Biochemist: The target is ribulose-phosphate 3-epimerase from Candidatus Peregrinibacteria: MVTHNILITPSILSADFGKLQEEVDSVASADWLQVDVMDGHFVENLSFGAPVLKSLKTKLPLDVHLMVSNPADRIDEFVEAGAAHISDQP

The starting design is a 92-residue minibinder: GEVIDLDEFIKLLREMLEEAVKESKFPEETVRIRLYRDLWYIDLEVIYRKNGKERVRAFRVELKSNTIALEEAREVLEEIVEELKRERKRLV

Folding the sequences together gives this model.
Amino acid sequence: MVTHNILITPSILSADFGKLQEEVDSVASADWLQVDVMDGHFVENLSFGAPVLKSLKTKLPLDVHLMVSNPADRIDEFVEAGAAHISDQP
Amino acid sequence: GEVIDLDEFIKLLREMLEEAVKESKFPEETVRIRLYRDLWYIDLEVIYRKNGKERVRAFRVELKSNTIALEEAREVLEEIVEELKRERKRLV
Repeated sequence: MVTHNILITPSILSADFGKLQEEVDSVASADWLQVDVMDGHFVENLSFGAPVLKSLKTKLPLDVHLMVSNPADRIDEFVEAGAAHISDQP
Repeated sequence: GEVIDLDEFIKLLREMLEEAVKESKFPEETVRIRLYRDLWYIDLEVIYRKNGKERVRAFRVELKSNTIALEEAREVLEEIVEELKRERKRLV
């Protein structure tokens, strides 16, 4: 029998960063956390970097979307911070 | 009225979508649902493929004191299920 893959992927971009760990805990039943990394140069917005991800305690895999000018230069630091998947496509 | 928190909403969303999949009219490819929350709302982007093209549909649920009214949650989730089922039908 063919089954569909249903992926529920909350983004932490809109989370209350003063309670980020609490916000992440509130979506424990999701499949992935989406992490949008913006450097203020490739896109106008500025979000956060690898230290924020490194501080999270979660069993959810991190899907990191790099919206930065030199994404290849950033891959290792996000892998080390716990990214399970990294993309740099818009 | 009865209220649920965000994690309970995610569980309900999954349960309703999995039930709808058993009816065999769901999109055959992965359905991704992104959630964005702010102080007042949870925005959901429902992303699926139709005829090789990606489609995005937006839905919104109100937040009050970090909770969601269960009746509203069910109504919005039913709309999502209907949207996904409608996209599989070829009749008129």

Structural biologist: Every structure and binding effect here is a computer prediction, not a measurement.

Biochemist: What does L35I+R37K do to the binder?

Structural biologist: On its first strand, L35 rests against target P10 and pairs backbones with S11, while R37 bonds to target S14 and E23. Predicted affinity increases, and this becomes the working design. I35 adds a backbone hydrogen bond to target T9, and K37 keeps the salt bridge to E23. Beta-branched isoleucine probably suits the strand, though the two replacements aren't separated.

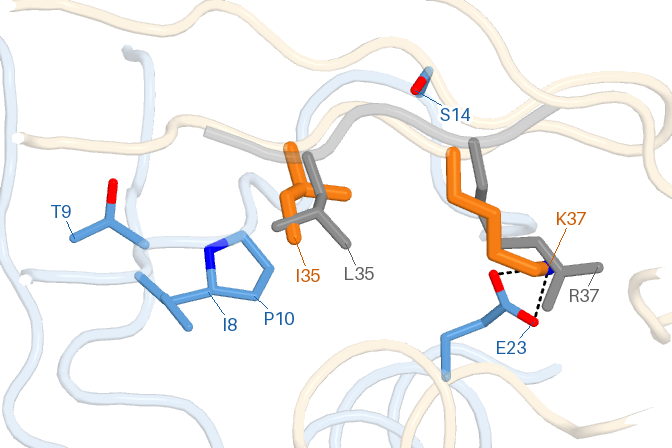
L35I+R37K near target T9, P10, S14 and E23, with old side chains gray, new ones orange and target residues blue. In every panel, a dashed line is a polar contact in that particular model; a bond that most other predictions lack is treated as absent in the text.

Biochemist: How about K11L+L17I+V31D?

Structural biologist: Binder helix residues K11 and L17 touch target S29 and I6 respectively, and strand residue V31 pairs with target N5 and L7. The candidate ranks far lower. Both helix contacts survive, but D31 loses the pairing and the binder shifts. Aspartate, charged and a poor strand former, is the likeliest cause.

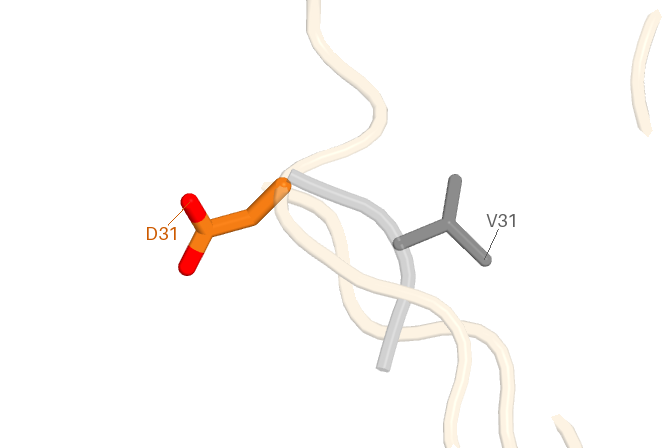
V31D, with the old binder laid onto the new pose and no target residue close enough to draw.

Biochemist: And L17F+Y36A?

Structural biologist: L17 meets target I6, while Y36, on the strand, lies against target S11 and hydrogen-bonds to Q34. The modelled interaction gets much weaker. F17 still reaches I6, but A36 only grazes target S14. Losing tyrosine's ring and hydroxyl may explain it, though the bulkier F17 could contribute.

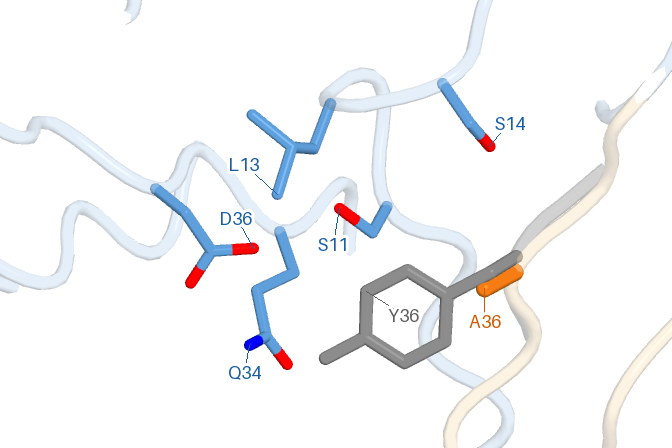
Y36A beside target S11, S14 and Q34.

Biochemist: What happens with L6F+E29D?

Structural biologist: L6, early in the helix, contacts target V27; loop residue E29 has no lasting partner. Predicted affinity decreases. F6 still meets V27 and D29 stays unengaged, while binder K37 loses its salt bridge. The ring may fit less comfortably, but the contacts give no clear explanation.

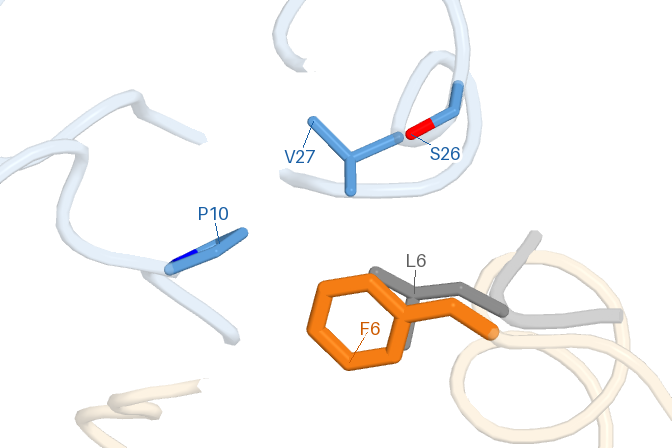
L6F beside target P10, S26 and V27.

Biochemist: What about E28Q+I33N+D38K?

Structural biologist: I33 pairs with the backbone of target L7 and T9, while loop residues E28 and D38 just brush target N5 and S14. This candidate ranks far lower, with no reliable placement on the target. Polar asparagine amid hydrophobic neighbours may disrupt the strand, although the charge changes could also matter.

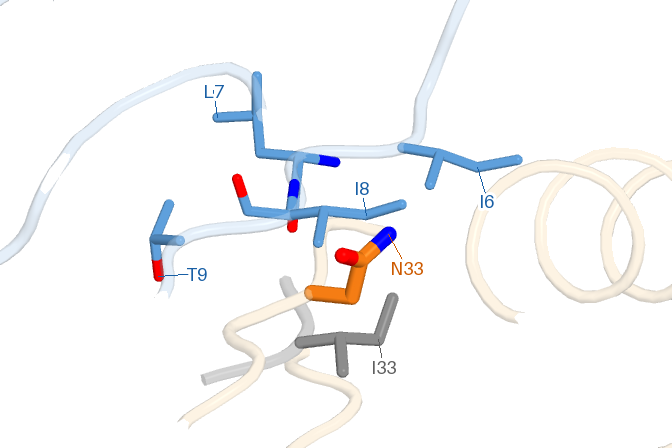
I33N laid onto the earlier design's pose, near target I6, L7, I8 and T9.

Biochemist: How does R32N+Y36N+K37H fare?

Structural biologist: R32 lies across target L7 and T9 and forms a salt bridge with D63. Y36 engages target S11 and Q34, and K37 target S14 and E23. The set is predicted to weaken binding greatly. N32 retains only L7, N36 bonds to S11, and H37 hardly makes contact. Both salt bridges disappear, suggesting that reach and charge matter along this strand.

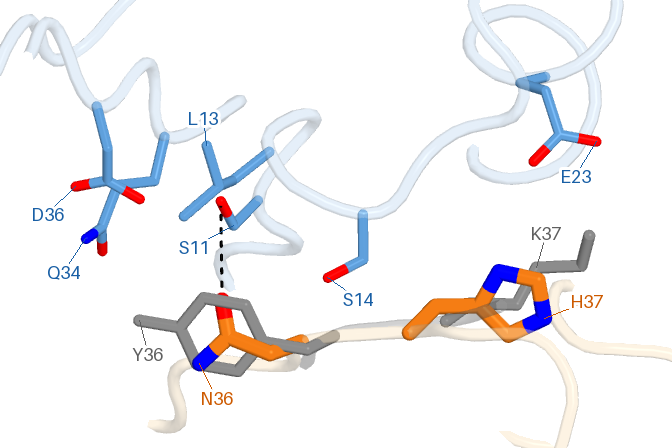
Y36N+K37H near target S11, S14, E23 and Q34.

Biochemist: And I10A+E28Y+V31H?

Structural biologist: Helix residue I10 nestles among target I8, V27, S29 and A30. E28 skims target N5, and V31 pairs with N5 and L7. Predicted affinity decreases sharply, and no dependable complex emerges. Alanine probably underfills the hydrophobic patch, and histidine may disturb the strand pairing.

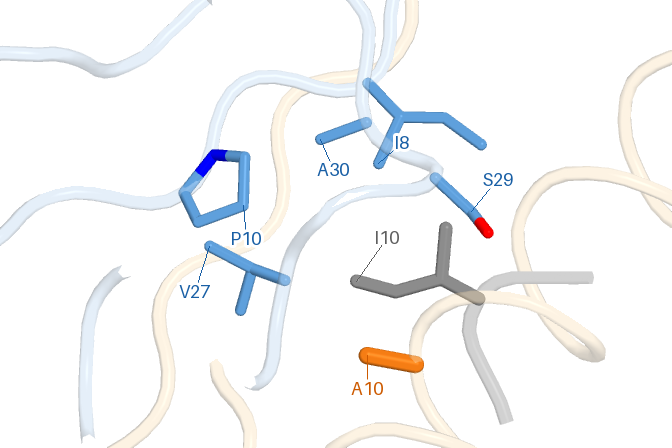
I10A laid onto the earlier design's pose, among target I8, V27, S29 and A30.

Biochemist: What comes of R14H+I33T?

Structural biologist: From the helix, R14 leans on target I8, bonds to the S29 backbone and forms a salt bridge with D31. I33 pairs with target L7 and T9. The candidate ranks much lower, its position uncertain. Histidine lacks arginine's reach and dependable charge, and threonine is less hydrophobic than isoleucine; either could be responsible.

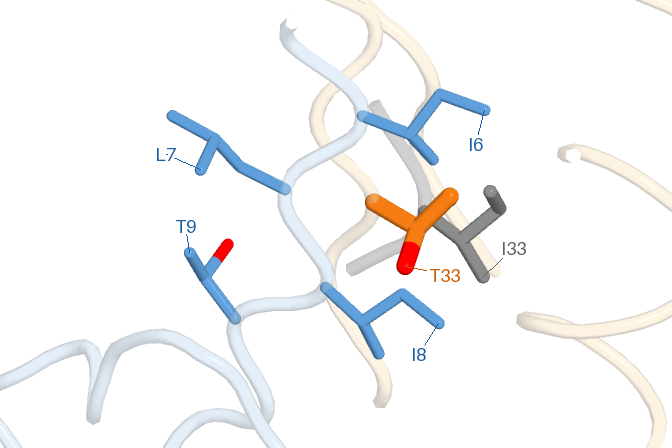
I33T beside target I6, L7, I8 and T9.

Biochemist: What about I33V+D38E+R49Y?

Structural biologist: I33 makes that same pairing, D38 grazes target S14, and R49, on the second strand, has no regular target partner. Predicted affinity is essentially unchanged, so the working design stays. V33 preserves the backbone bonds, and the other two remain peripheral. Valine, also hydrophobic and beta-branched, seems an adequate substitute.

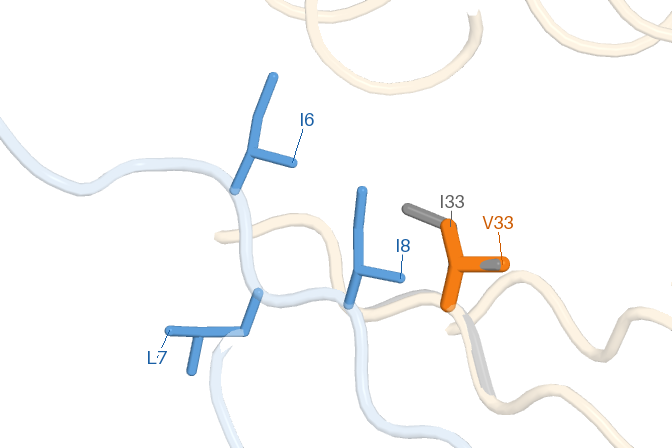
I33V beside target I6, L7 and I8.

Biochemist: And E18Q+I35L+K37R?

Structural biologist: Helix residue E18 brushes target I6, I35 pairs with target T9 and S11, and K37 bonds to target S14 and E23. This is predicted to bind more weakly. Q18 stays marginal and R37 keeps both bonds, but L35 loses the T9 pairing. That supports a preference for isoleucine, without isolating it.

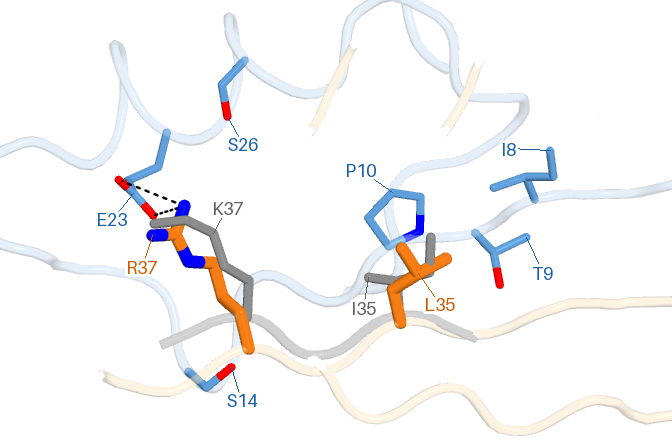
I35L+K37R near target T9, P10, S14 and E23.

Biochemist: How does I10R+L13F+R34Q compare?

Structural biologist: I10 and its helix neighbour L13 both cover target I8, and binder R34 lies against target Q34. It ranks far lower, without a trustworthy binding arrangement. Arginine would put charge into a hydrophobic patch and phenylalanine might crowd it, though their shares are unknown.

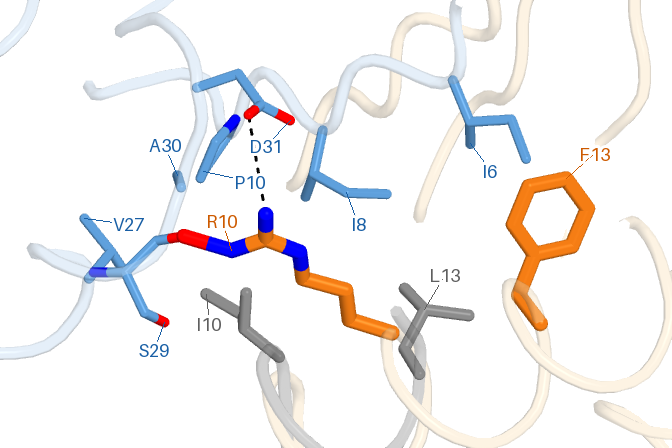
I10R+L13F near target I8, V27 and A30.

Biochemist: What does D7S+E28Y+V31S do?

Structural biologist: Helix residue D7 hydrogen-bonds to target S26, A28 and S29. E28 skims target N5, and V31 pairs with N5 and L7. The modelled interaction gets far weaker. S31 keeps the pairing and Y28 stays marginal, but S7 bonds only to S26, and binder I10 loses target I8 and S29. Serine may be too short to anchor the helix.

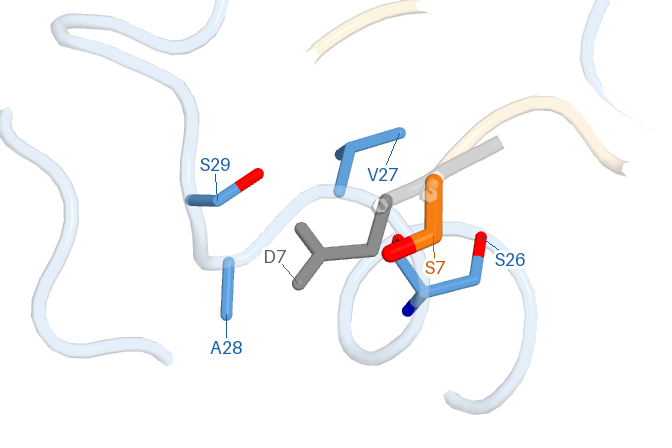
D7S beside target S26, V27, A28 and S29.

Biochemist: And R14I+D38H?

Structural biologist: R14 engages target I8, S29 and D31, whereas D38 scarcely reaches target S14. Predicted affinity decreases steeply, and the binder has no convincing placement. Isoleucine can't supply arginine's hydrogen bond or salt bridge, which probably matters more than the peripheral loop replacement.

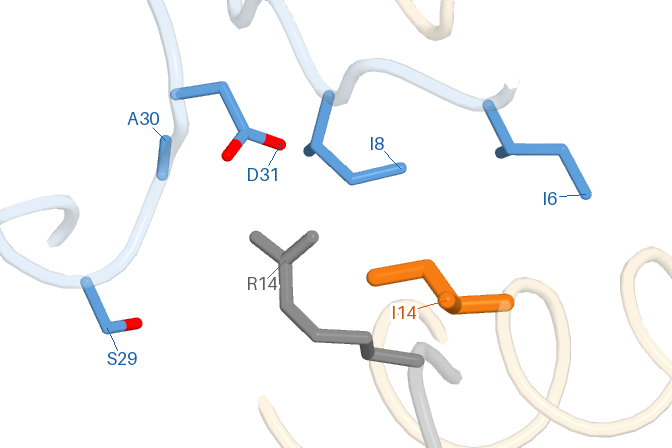
R14I near target I8, S29 and D31.

Biochemist: What happens with L6M+D7N+I33V?

Structural biologist: L6 touches target V27, D7 bonds to target S26, A28 and S29, and I33 pairs with target L7 and T9. This candidate is predicted to bind more tightly and becomes the working design. M6 also reaches S26, N7 adds a bond to the target's D25 backbone, and V33 stays paired, although binder K37 loses its salt bridge. Asparagine's amide can donate hydrogen bonds to backbone carbonyls, which aspartate's carboxylate cannot. Since I33V appears earlier in a neutral candidate, the helix replacements are the likelier contributors.

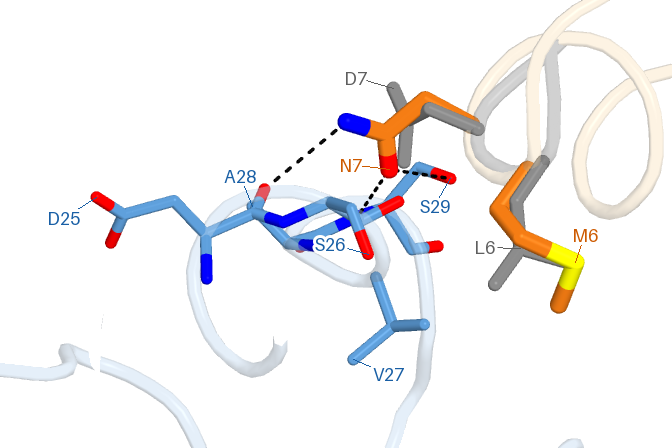
L6M+D7N beside target D25, S26, V27, A28 and S29.

Biochemist: How about M6N+V31N+Y36Q?

Structural biologist: M6 covers target S26 and V27, V31 pairs with target N5 and L7 and touches I6, and Y36 meets target S11, L13 and Q34. The set is predicted to weaken binding substantially. N6 and Q36 keep most contacts, but N31 comes unpaired. Binder V33 now pairs with target N5, and I35 with L7, suggesting that the strand slips out of register.

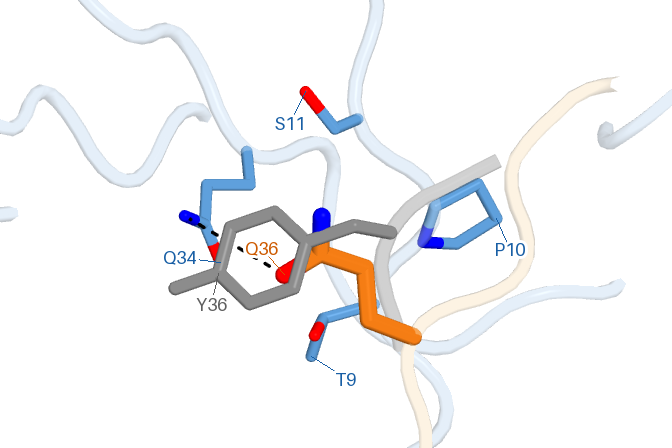
Y36Q near target S11 and Q34, with the old binder laid onto the new pose.

Biochemist: And I10H+R14M+E18L?

Structural biologist: Along the helix, I10 sits between target I8 and V27, R14 bridges to target D31, and E18 now touches target T3. The candidate ranks far lower, too uncertainly placed to assign contacts. Plausibly, histidine is too polar for the patch, and neutral methionine gives up the salt bridge.

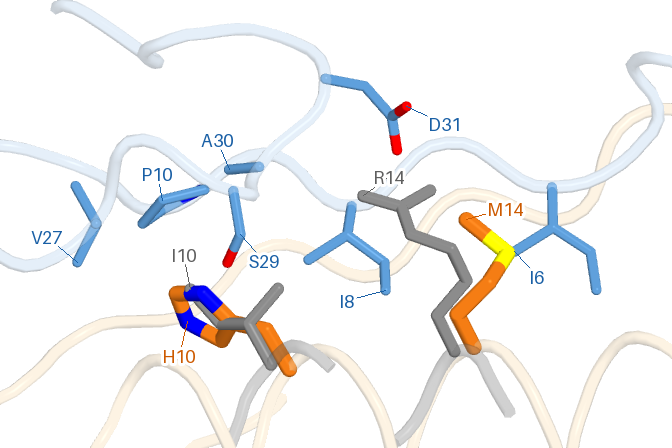
I10H+R14M near target I8, V27, S29 and D31.

Biochemist: What does L13A+D38I give?

Structural biologist: L13 rests on target I8, and D38 grazes target S14. The modelled interaction gets much weaker. A13 hardly reaches I8, while I38 remains marginal. The lost hydrophobic cover probably dominates, despite new contacts from binder E18 and V21 to target I6.

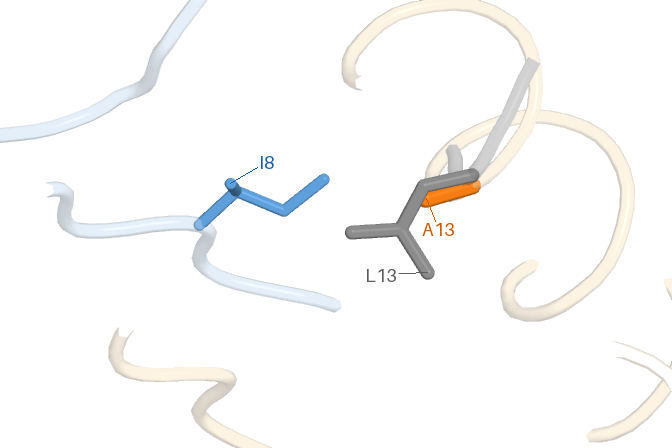
L13A beside target I8.

Biochemist: What about I10V+V33L?

Structural biologist: I10 contacts target I8, V27, S29 and A30, and V33 pairs with target L7 and T9. Predicted affinity decreases greatly. V10 no longer reaches V27, while L33 keeps its backbone bonds. One missing carbon may leave a gap, though leucine could also suit the strand less well.

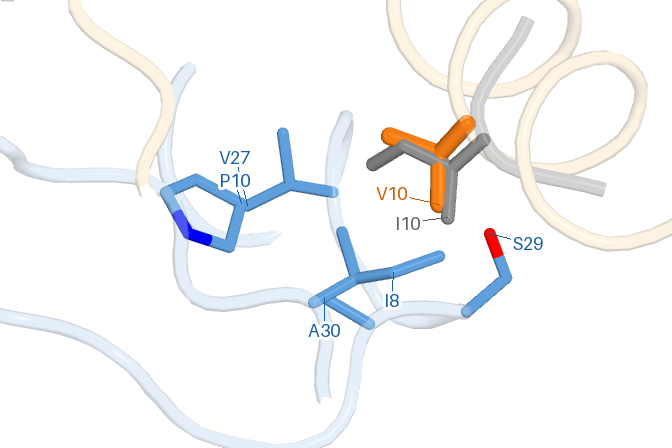
I10V among target I8, V27, S29 and A30.

Biochemist: And I10F+R14P+R34S?

Structural biologist: I10 fills that same patch, R14 holds target I8, S29 and D31, and binder R34 touches target Q34. This ranks much lower, with no credible docking position. Proline likely disrupts the helix besides removing the salt bridge, and phenylalanine may overfill the patch.

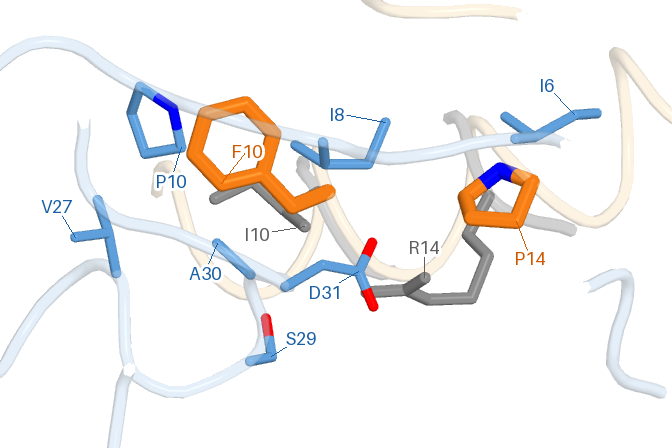
I10F+R14P near target I8, V27, A30 and D31.

Biochemist: Which design ranks highest overall?

Structural biologist: The one carrying L6M+D7N+I33V+L35I+R37K, which ranks far higher than the start and has a confidently predicted interface: GEVIDMNEFIKLLREMLEEAVKESKFPEETVRVRIYKDLWYIDLEVIYRKNGKERVRAFRVELKSNTIALEEAREVLEEIVEELKRERKRLV

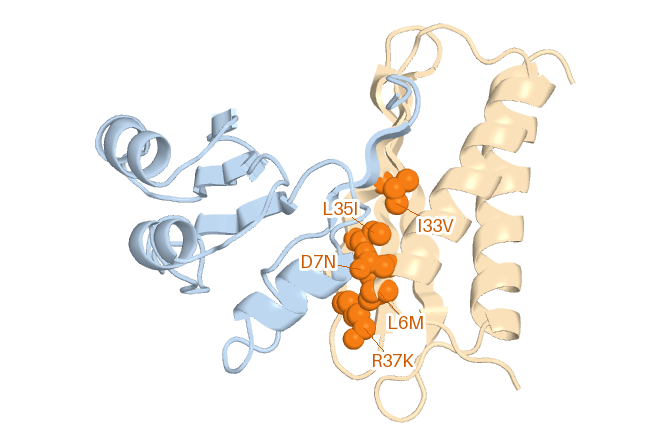
The final complex, with the target pale blue, the binder pale orange and side chains that differ from the start as orange spheres.

Biochemist: So what does this target want from a binder?

Structural biologist: The predictions favor a strand paired with target N5 through S11, using hydrophobic, beta-branched residues: valine at binder position 31, valine or isoleucine at 33, and isoleucine at 35. Beside them, binder Y36 supplies a large ring and a hydrogen bond to target Q34.

On the binder's helix, they favor flexible M6 against target S26 and V27, and N7 bonding to the target backbone from D25 to S29. I10 and L13 provide closely fitting hydrophobic cover for target I8, while long, positive R14 reaches target D31.

They argue against polar residues at binder positions 31 and 33, resizing or charging I10, shortening residues 7, 13 or 36, and removing R14's charge. Because the replacements always come in groups, each single-position preference remains an inference.